The target is the short-chain dehydrogenase/reductase SDR of Rhodococcus opacus, possibly a single domain of it.

Target sequence: MVGLVNCAGTVMNEATADIALADFTRLHAVHIHGTLVWSQALVRSLDGRPGAIVNVGSIAGQFGHPRRIAYSSAKAAVHSMTKTMAVEWAAQGARVNAVAPG

Starting binder: GLIFEFTDLDEAERFLTRLFRPIPRRAARSPDGRAYIQGTSSEDPETGTIRFQARVELDGFSDDDVREIAEEARR

Folding the sequences together gives this model.
């Protein structure tokens, strides 16, 4: 039985009007690419066996938080990715869920 | 359980692949082994590159087998 918790440690505080596109893009890559890569590694390593993945979203991905446009939107994407992975991998018994820490 | 930390994504992926492969030469000794992985991604503030970090907690594996697998993955 294997569990994976994808967690990103990077947070960026910047007013939406002032955030540079490059910083927005990099923060998205950290959270979204990281979630994807770890989930891919786990499911490939299972080789058809059952397992569990728990991705770390955020309550900030579900409501507005000032100065966190990149973080909050990335976490919303993590929730959406989790649903897609759950549907795609259910047949092999891999369960994929997200938690939303406040 | 044993805890391993990785800062190189390729190293971590090799470790996970070897750990979860069902029949390595010594896998029969830990049929009920469990792994709990906490993977993180962050930006290196000095270089702007993406750092990957994983903390892997193991339960129910032979310590010697795990250390051997970890050394193979770090190479």
């Amino acid at each position: 039985m294997v569990g994976l918790v994808n967690c990103a440690g990077t947070v960026m505080n910047e007013a939406t009007a002032d955030i540079a596109l490059a910083d927005f893009t990099r923060l998205h890559a950290v959270h979204i690419h990281g979630t994807l890569v770890w989930s891919q590694a786990l499911v490939r390593s299972l080789d058809g066996r059952p397992g569990a993945i728990v991705n770390v979203g955020s309550i900030a991905g579900q409501f507005g938080h000032p100065r966190r446009i990149a973080y909050s939107s990335a976490k919303a994407a993590v929730h959406s990715m989790t649903k897609t992975m759950a549907v795609e991998w259910a047949a092999q018994g891999a369960r994929v869920n997200a938690v939303a820490p406040g | 359980g044993l805890i391993f930390e990785f800062t190189d994504l390729d190293e971590a992926e090799r470790f996970l692949t070897r750990l979860f492969r069902p029949i390595p030469r010594r896998a029969a000794r830990s049929p009920d082994g469990r792994a709990y992985i906490q993977g993180t991604s962050s930006e290196d503030p000095e270089t702007g590159t993406i750092r990957f970090q994983a903390r892997v907690e193991l339960d129910g594996f032979s310590d010697d087998d795990v250390r051997e697998i970890a050394e193979e993955a770090r190479r």

All structures and binding effects described here are computed predictions, not laboratory measurements.

The first mutant, P24N/A27R, alters the first helix of the starting binder, which has no reliable pose from which to read contacts. Predicted affinity is higher, and this mutant becomes the reference. Asn24 grazes target Arg49 and Arg27 has no lasting contact, so the gain may come from removing a helix-disrupting proline, though the replacements are not tested separately.

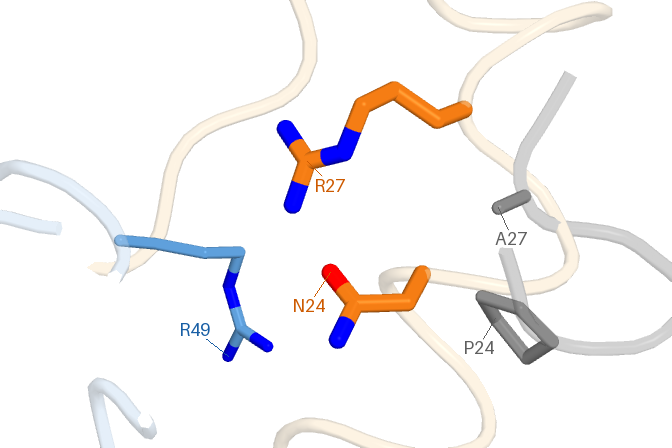
P24N/A27R near target Arg49, with the old binder laid onto the new pose, old side chains gray, new ones orange and target residues blue. The close-ups each come from a single predicted structure, whose polar contacts are dashed; the description keeps to bonds found in a majority of the models.

In L9P/A12G/F52G, binder Leu9 starts out against target Val37, Gln40 and Ala41, Ala12 against Trp38, and Phe52 against Val37 and Trp38. Predicted affinity decreases. The mutant has no dependable pose, perhaps because proline and glycine destabilize the binder's helix.

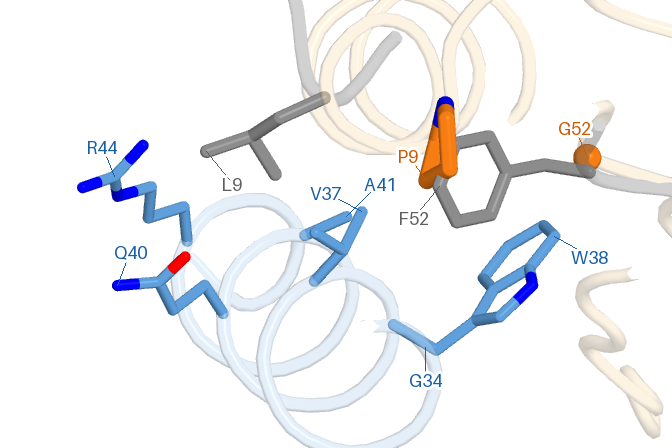
L9P and F52G laid onto the earlier pose, beside target Val37, Trp38, Gln40 and Ala41.

E13K/A35G/I50N replaces Glu13, salt-bridged to target Arg44; Ala35, whose backbone hydrogen-bonds to that of target Val2; and Ile50, which rests on target Ala29 and Val30. The combination is predicted to be deleterious, and its placement is uncertain. Charge repulsion, a more flexible strand or lost hydrophobic packing could each contribute.

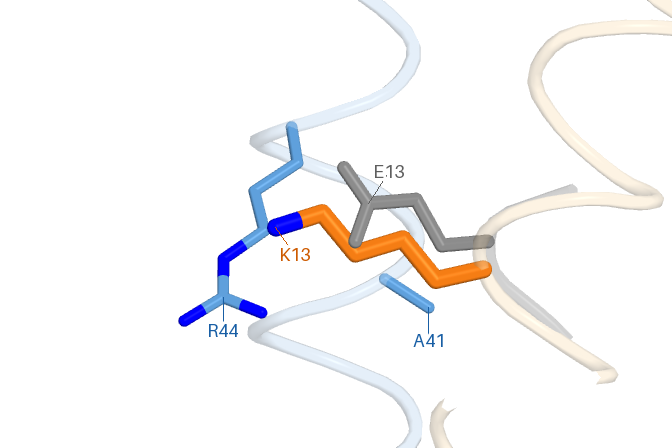
E13K laid onto the earlier pose, near target Ala41 and Arg44.

A35W changes only Ala35, the backbone partner of target Val2 in the binder's second strand. This mutant is expected to be a weaker binder. It cannot be placed reliably, suggesting that an indole ring is too bulky where the strands meet.

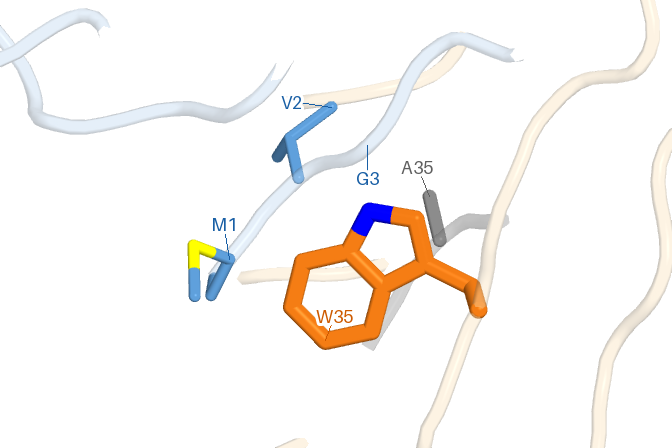
A35W next to target Met1, Val2 and Gly3.

F52G, now alone, removes the third-strand ring that lies against target Val37 and Trp38. Predicted affinity increases, making this the reference. Gly52 has no persistent target contact, so the contacts offer no direct explanation; the ring may have crowded the target helix. The loss predicted for L9P/A12G/F52G therefore probably arose from the helix replacements.

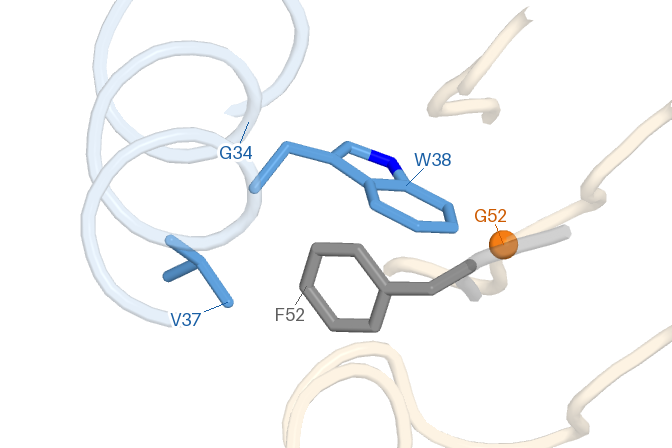
F52G facing target Gly34, Val37 and Trp38.

I50F puts an aromatic ring in place of Ile50, which packs against target Ala29 and Val30. Predicted affinity is lower. Phe50 reaches the same residues, so the difference may lie in shape, with branched isoleucine fitting this surface more closely.

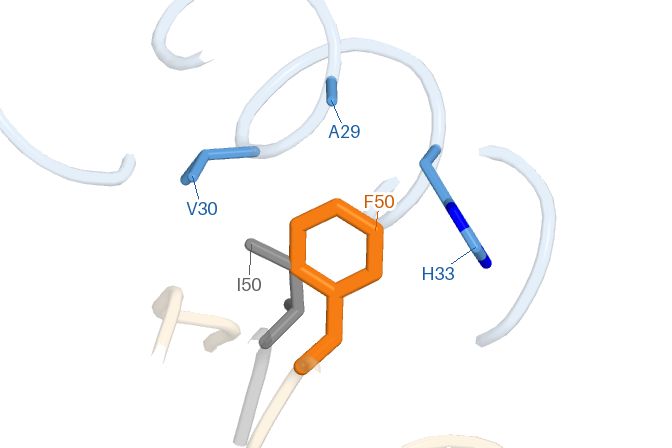
I50F beside target Ala29, Val30 and His33.

Next comes L9V/L16Q/I37W. In the reference, Leu9 meets target Gly34, Val37 and Trp38, while Leu16 meets Trp38, Ala41 and Leu42. Binder Ile37 lies against target Leu4 and forms backbone hydrogen bonds with Gly3 and Val5. Predicted affinity decreases sharply, and no credible pose remains. A shorter side chain, a polar one and a much larger one all enter a hydrophobic interface, and any of them could disturb it.

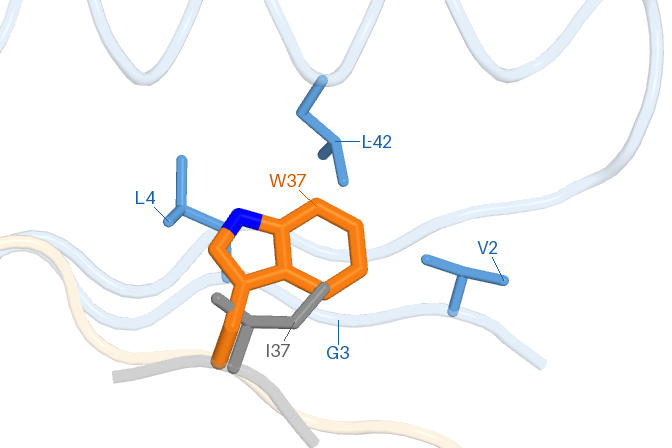
I37W among target Val2, Gly3, Leu4 and Leu42.

E13A/R27A/A28E changes the helix's charges. Glu13 touches target Ala41 and pairs with Arg44, Arg27 sits near the similarly charged target Arg49, and Ala28 has no regular partner. The set is predicted to be neutral, and the reference is retained. Ala13 brushes target Val37 and Ala41, while Ala27 and Glu28 make no lasting contact. Hydrogen bonds appear from binder Asn24 to target Arg49 and from binder Ser41 to target Trp38. The salt bridge seems dispensable, or these bonds and the relieved repulsion offset its loss.

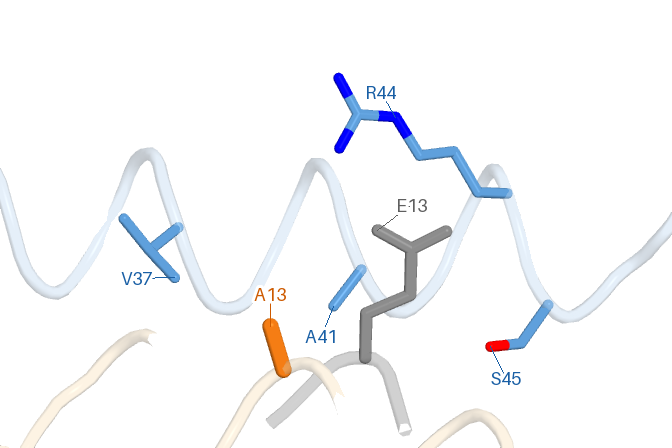
E13A near target Val37, Ala41 and Arg44.

E43P replaces a second-strand glutamate that leans on target Arg26 and forms a salt bridge with it. Predicted affinity is lower. Pro43 contacts target Arg26 and Val30, but this packing apparently cannot make up for the missing charge pair or proline's constraint on the strand.

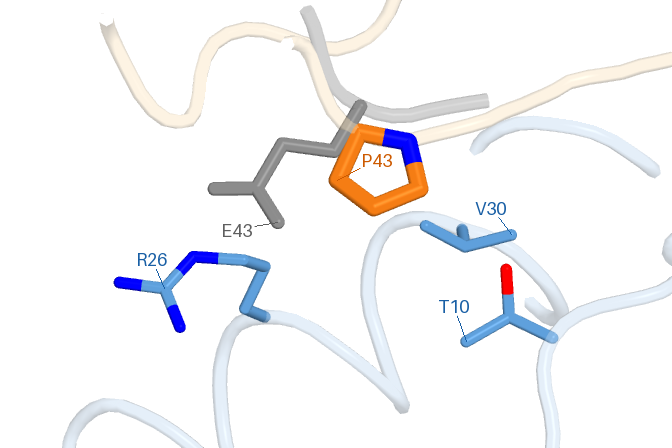
E43P beside target Thr10, Arg26 and Val30.

L16Y/F20L alters Leu16, seated on target Trp38, Ala41 and Leu42, and Phe20, seated on Val2, Leu42 and Ser45. The mutant is expected to be a much weaker binder. Tyr16 keeps its partners and adds target Leu4, while Leu20 loses Val2. Binder Asn24 also gains a hydrogen bond to the target's Ser45 backbone, and binder Ser41 reaches target Val30. The added contacts may mask a poor fit, with tyrosine pushing bulk and a hydroxyl into a hydrophobic site.

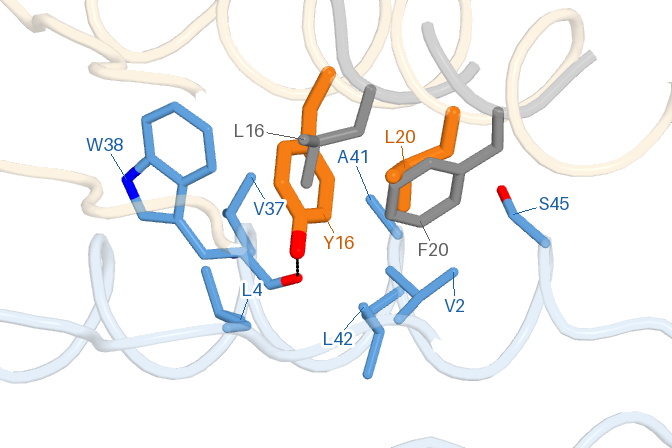
L16Y/F20L around target Leu4, Trp38, Leu42 and Ser45, with the old binder laid onto the new pose.

L16V/A54F shortens Leu16 at that same site and enlarges Ala54, which touches target Trp38. Predicted affinity is far lower, with no well-defined pose. Valine favors helices less than leucine and may leave a gap, while phenylalanine may collide with the target's tryptophan.

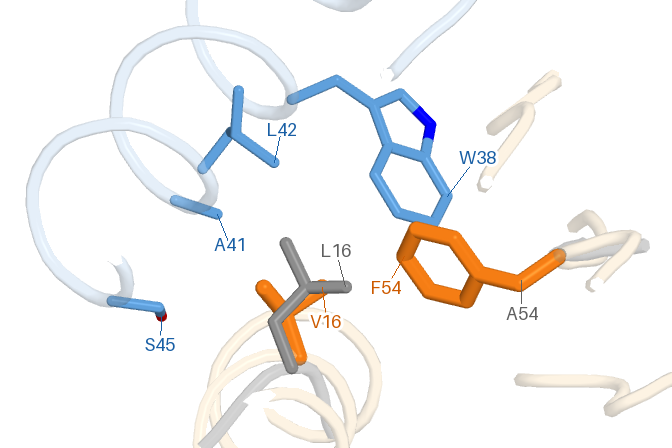
L16V/A54F laid onto the earlier pose, near target Trp38, Ala41 and Leu42.

In Q38N/S41N/I50F, binder Gln38 begins against target Cys7 and Ile50 against Ala29 and Val30. Binder Ser41 lightly touches target Cys7, Ala8, Gly9, Val30, Gly34 and Trp38. Together the replacements are predicted to be strongly deleterious. Asn41 makes backbone hydrogen bonds with target Cys7 and Gly9, packs against Val30 and Gly34, and hydrogen-bonds to Trp38. Binder Leu9 gains target His33, and Arg27 bonds to the target's Asp47 backbone. However, Asn38 only skims target Val5, Phe50 loses steady contact, and Leu16 leaves target Leu42. The larger residue at position 41 may shift the binder, although I50F already lowers predicted affinity by itself.

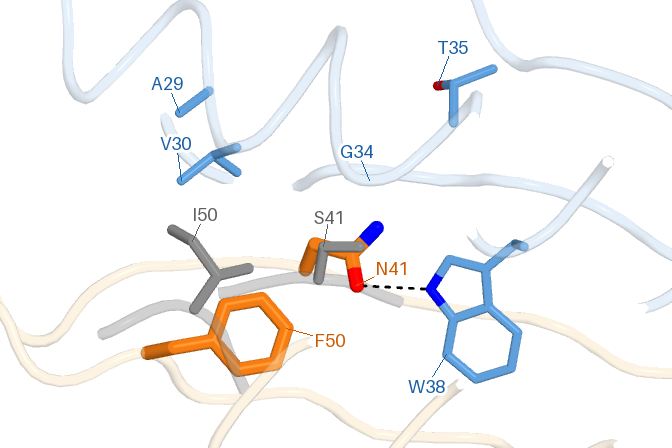
S41N and I50F near target Ala29, Val30, Gly34 and Trp38.

S41L changes only that serine, in its niche between the target's Cys7–Gly9 loop and the helix carrying Val30, Gly34 and Trp38. Predicted affinity decreases steeply. The pose becomes unreliable, which suggests too little room for leucine and fits the result with asparagine.

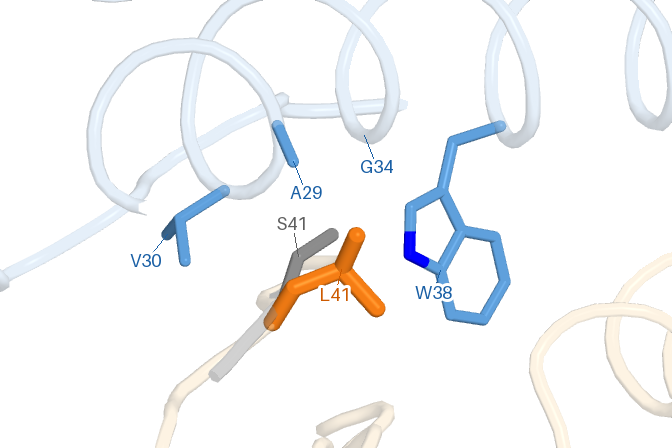
S41L facing target Val30, Gly34 and Trp38.

E13A/T17E/F20L involves Glu13, which contacts target Ala41 and Arg44; Thr17, which grazes Ser45; and Phe20, which covers Val2, Leu42 and Ser45. The mutant is expected to be a stronger binder and becomes the reference. Ala13 lightly touches target Val37 and Ala41, Glu17 still grazes Ser45, and Leu20 keeps Val2 and Ser45. Binder Leu9 gains target His33, Ile23 makes a backbone hydrogen bond to target Arg49, and Asn24 bonds to the target's Ser45 backbone. Smaller side chains may let the helix settle better, but no replacement can be credited alone. The result also points to tyrosine as the likelier problem in L16Y/F20L.

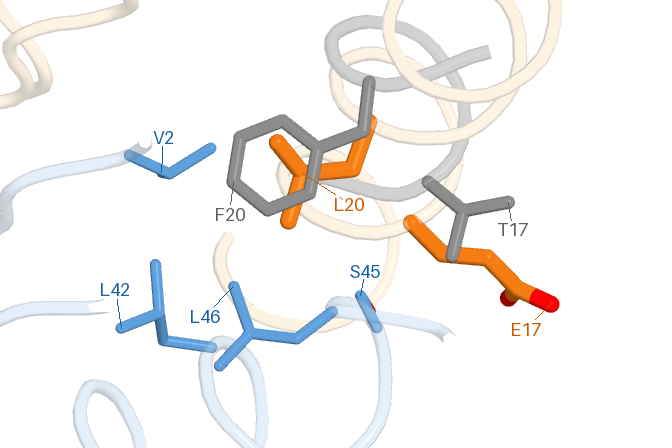
F20L and T17E near target Val2, Leu42, Ser45 and Leu46.

D8S replaces a loop aspartate with no consistent target contact. Predicted affinity is about the same, and the reference stands. Ser8 also makes no lasting contact, which probably explains the indifference.

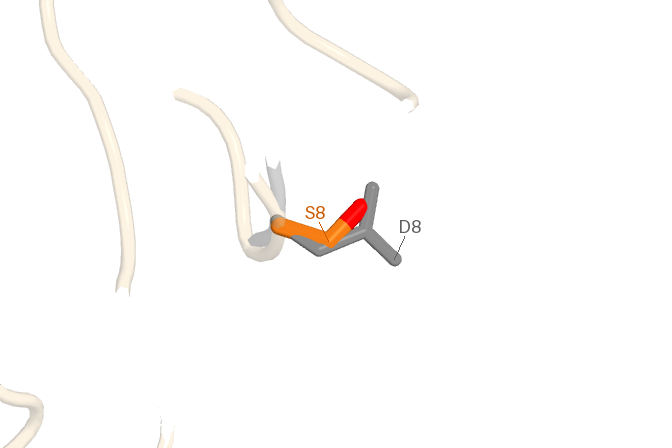
D8S, with no target residue near enough to be drawn.

I37V/I50L changes Ile37, which pairs with the target's Gly3 and Val5 backbone and touches Leu4, and Ile50, which rests on target Ala29 and Val30. This pair is predicted to be deleterious. Both new residues keep these partners, but binder Leu9 trades target His33 and Gly34 for Trp38, and binder Ser41 loses its backbone bond to target Cys7. Small changes in side-chain shape seem enough to shift the interface.

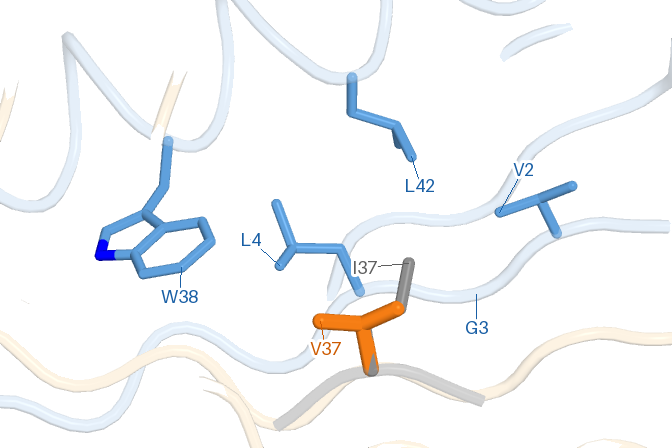
I37V beside target Val2, Gly3, Leu4 and Leu42.

The best design overall is E13A/T17E/F20L/P24N/A27R/F52G, with a confidently modelled interface and far higher predicted affinity than the start.

Final binder: GLIFEFTDLDEAARFLERLLRPINRRRARSPDGRAYIQGTSSEDPETGTIRGQARVELDGFSDDDVREIAEEARR

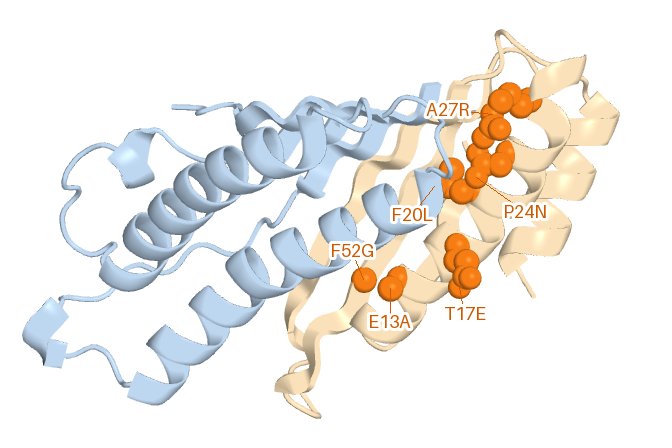
The final complex, with the target pale blue, the binder pale orange and side chains that differ from the start as orange spheres.

For this target, the predictions favor a binder strand that pairs with the backbone from Met1 to Cys7, using binder Gly33, Ala35, Ile37, Gly39 and Ser41. Along it they favor small side chains at 35 and 41, where serine also hydrogen-bonds to target Trp38, and glutamate at 43 opposite target Arg26. Isoleucine is preferred at 37 and 50, against target Leu4 and Ala29/Val30 respectively.

The target helix around Trp38 is modelled as best covered by binder Phe6, Leu9, Ala12, Leu16 and Ala54, with glycine rather than phenylalanine at 52. Binder Leu20, Ile23, Asn24 and Arg27 extend the interface to target Ser45, Asp47 and Arg49. Position 8 tolerates serine, and the salt bridge to target Arg44 appears optional. The predictions disfavor bulk at 35 and 41, an aromatic ring at 50 and proline at 43 and, on the evidence of combined replacements only, helix-breaking residues or changes to Leu16.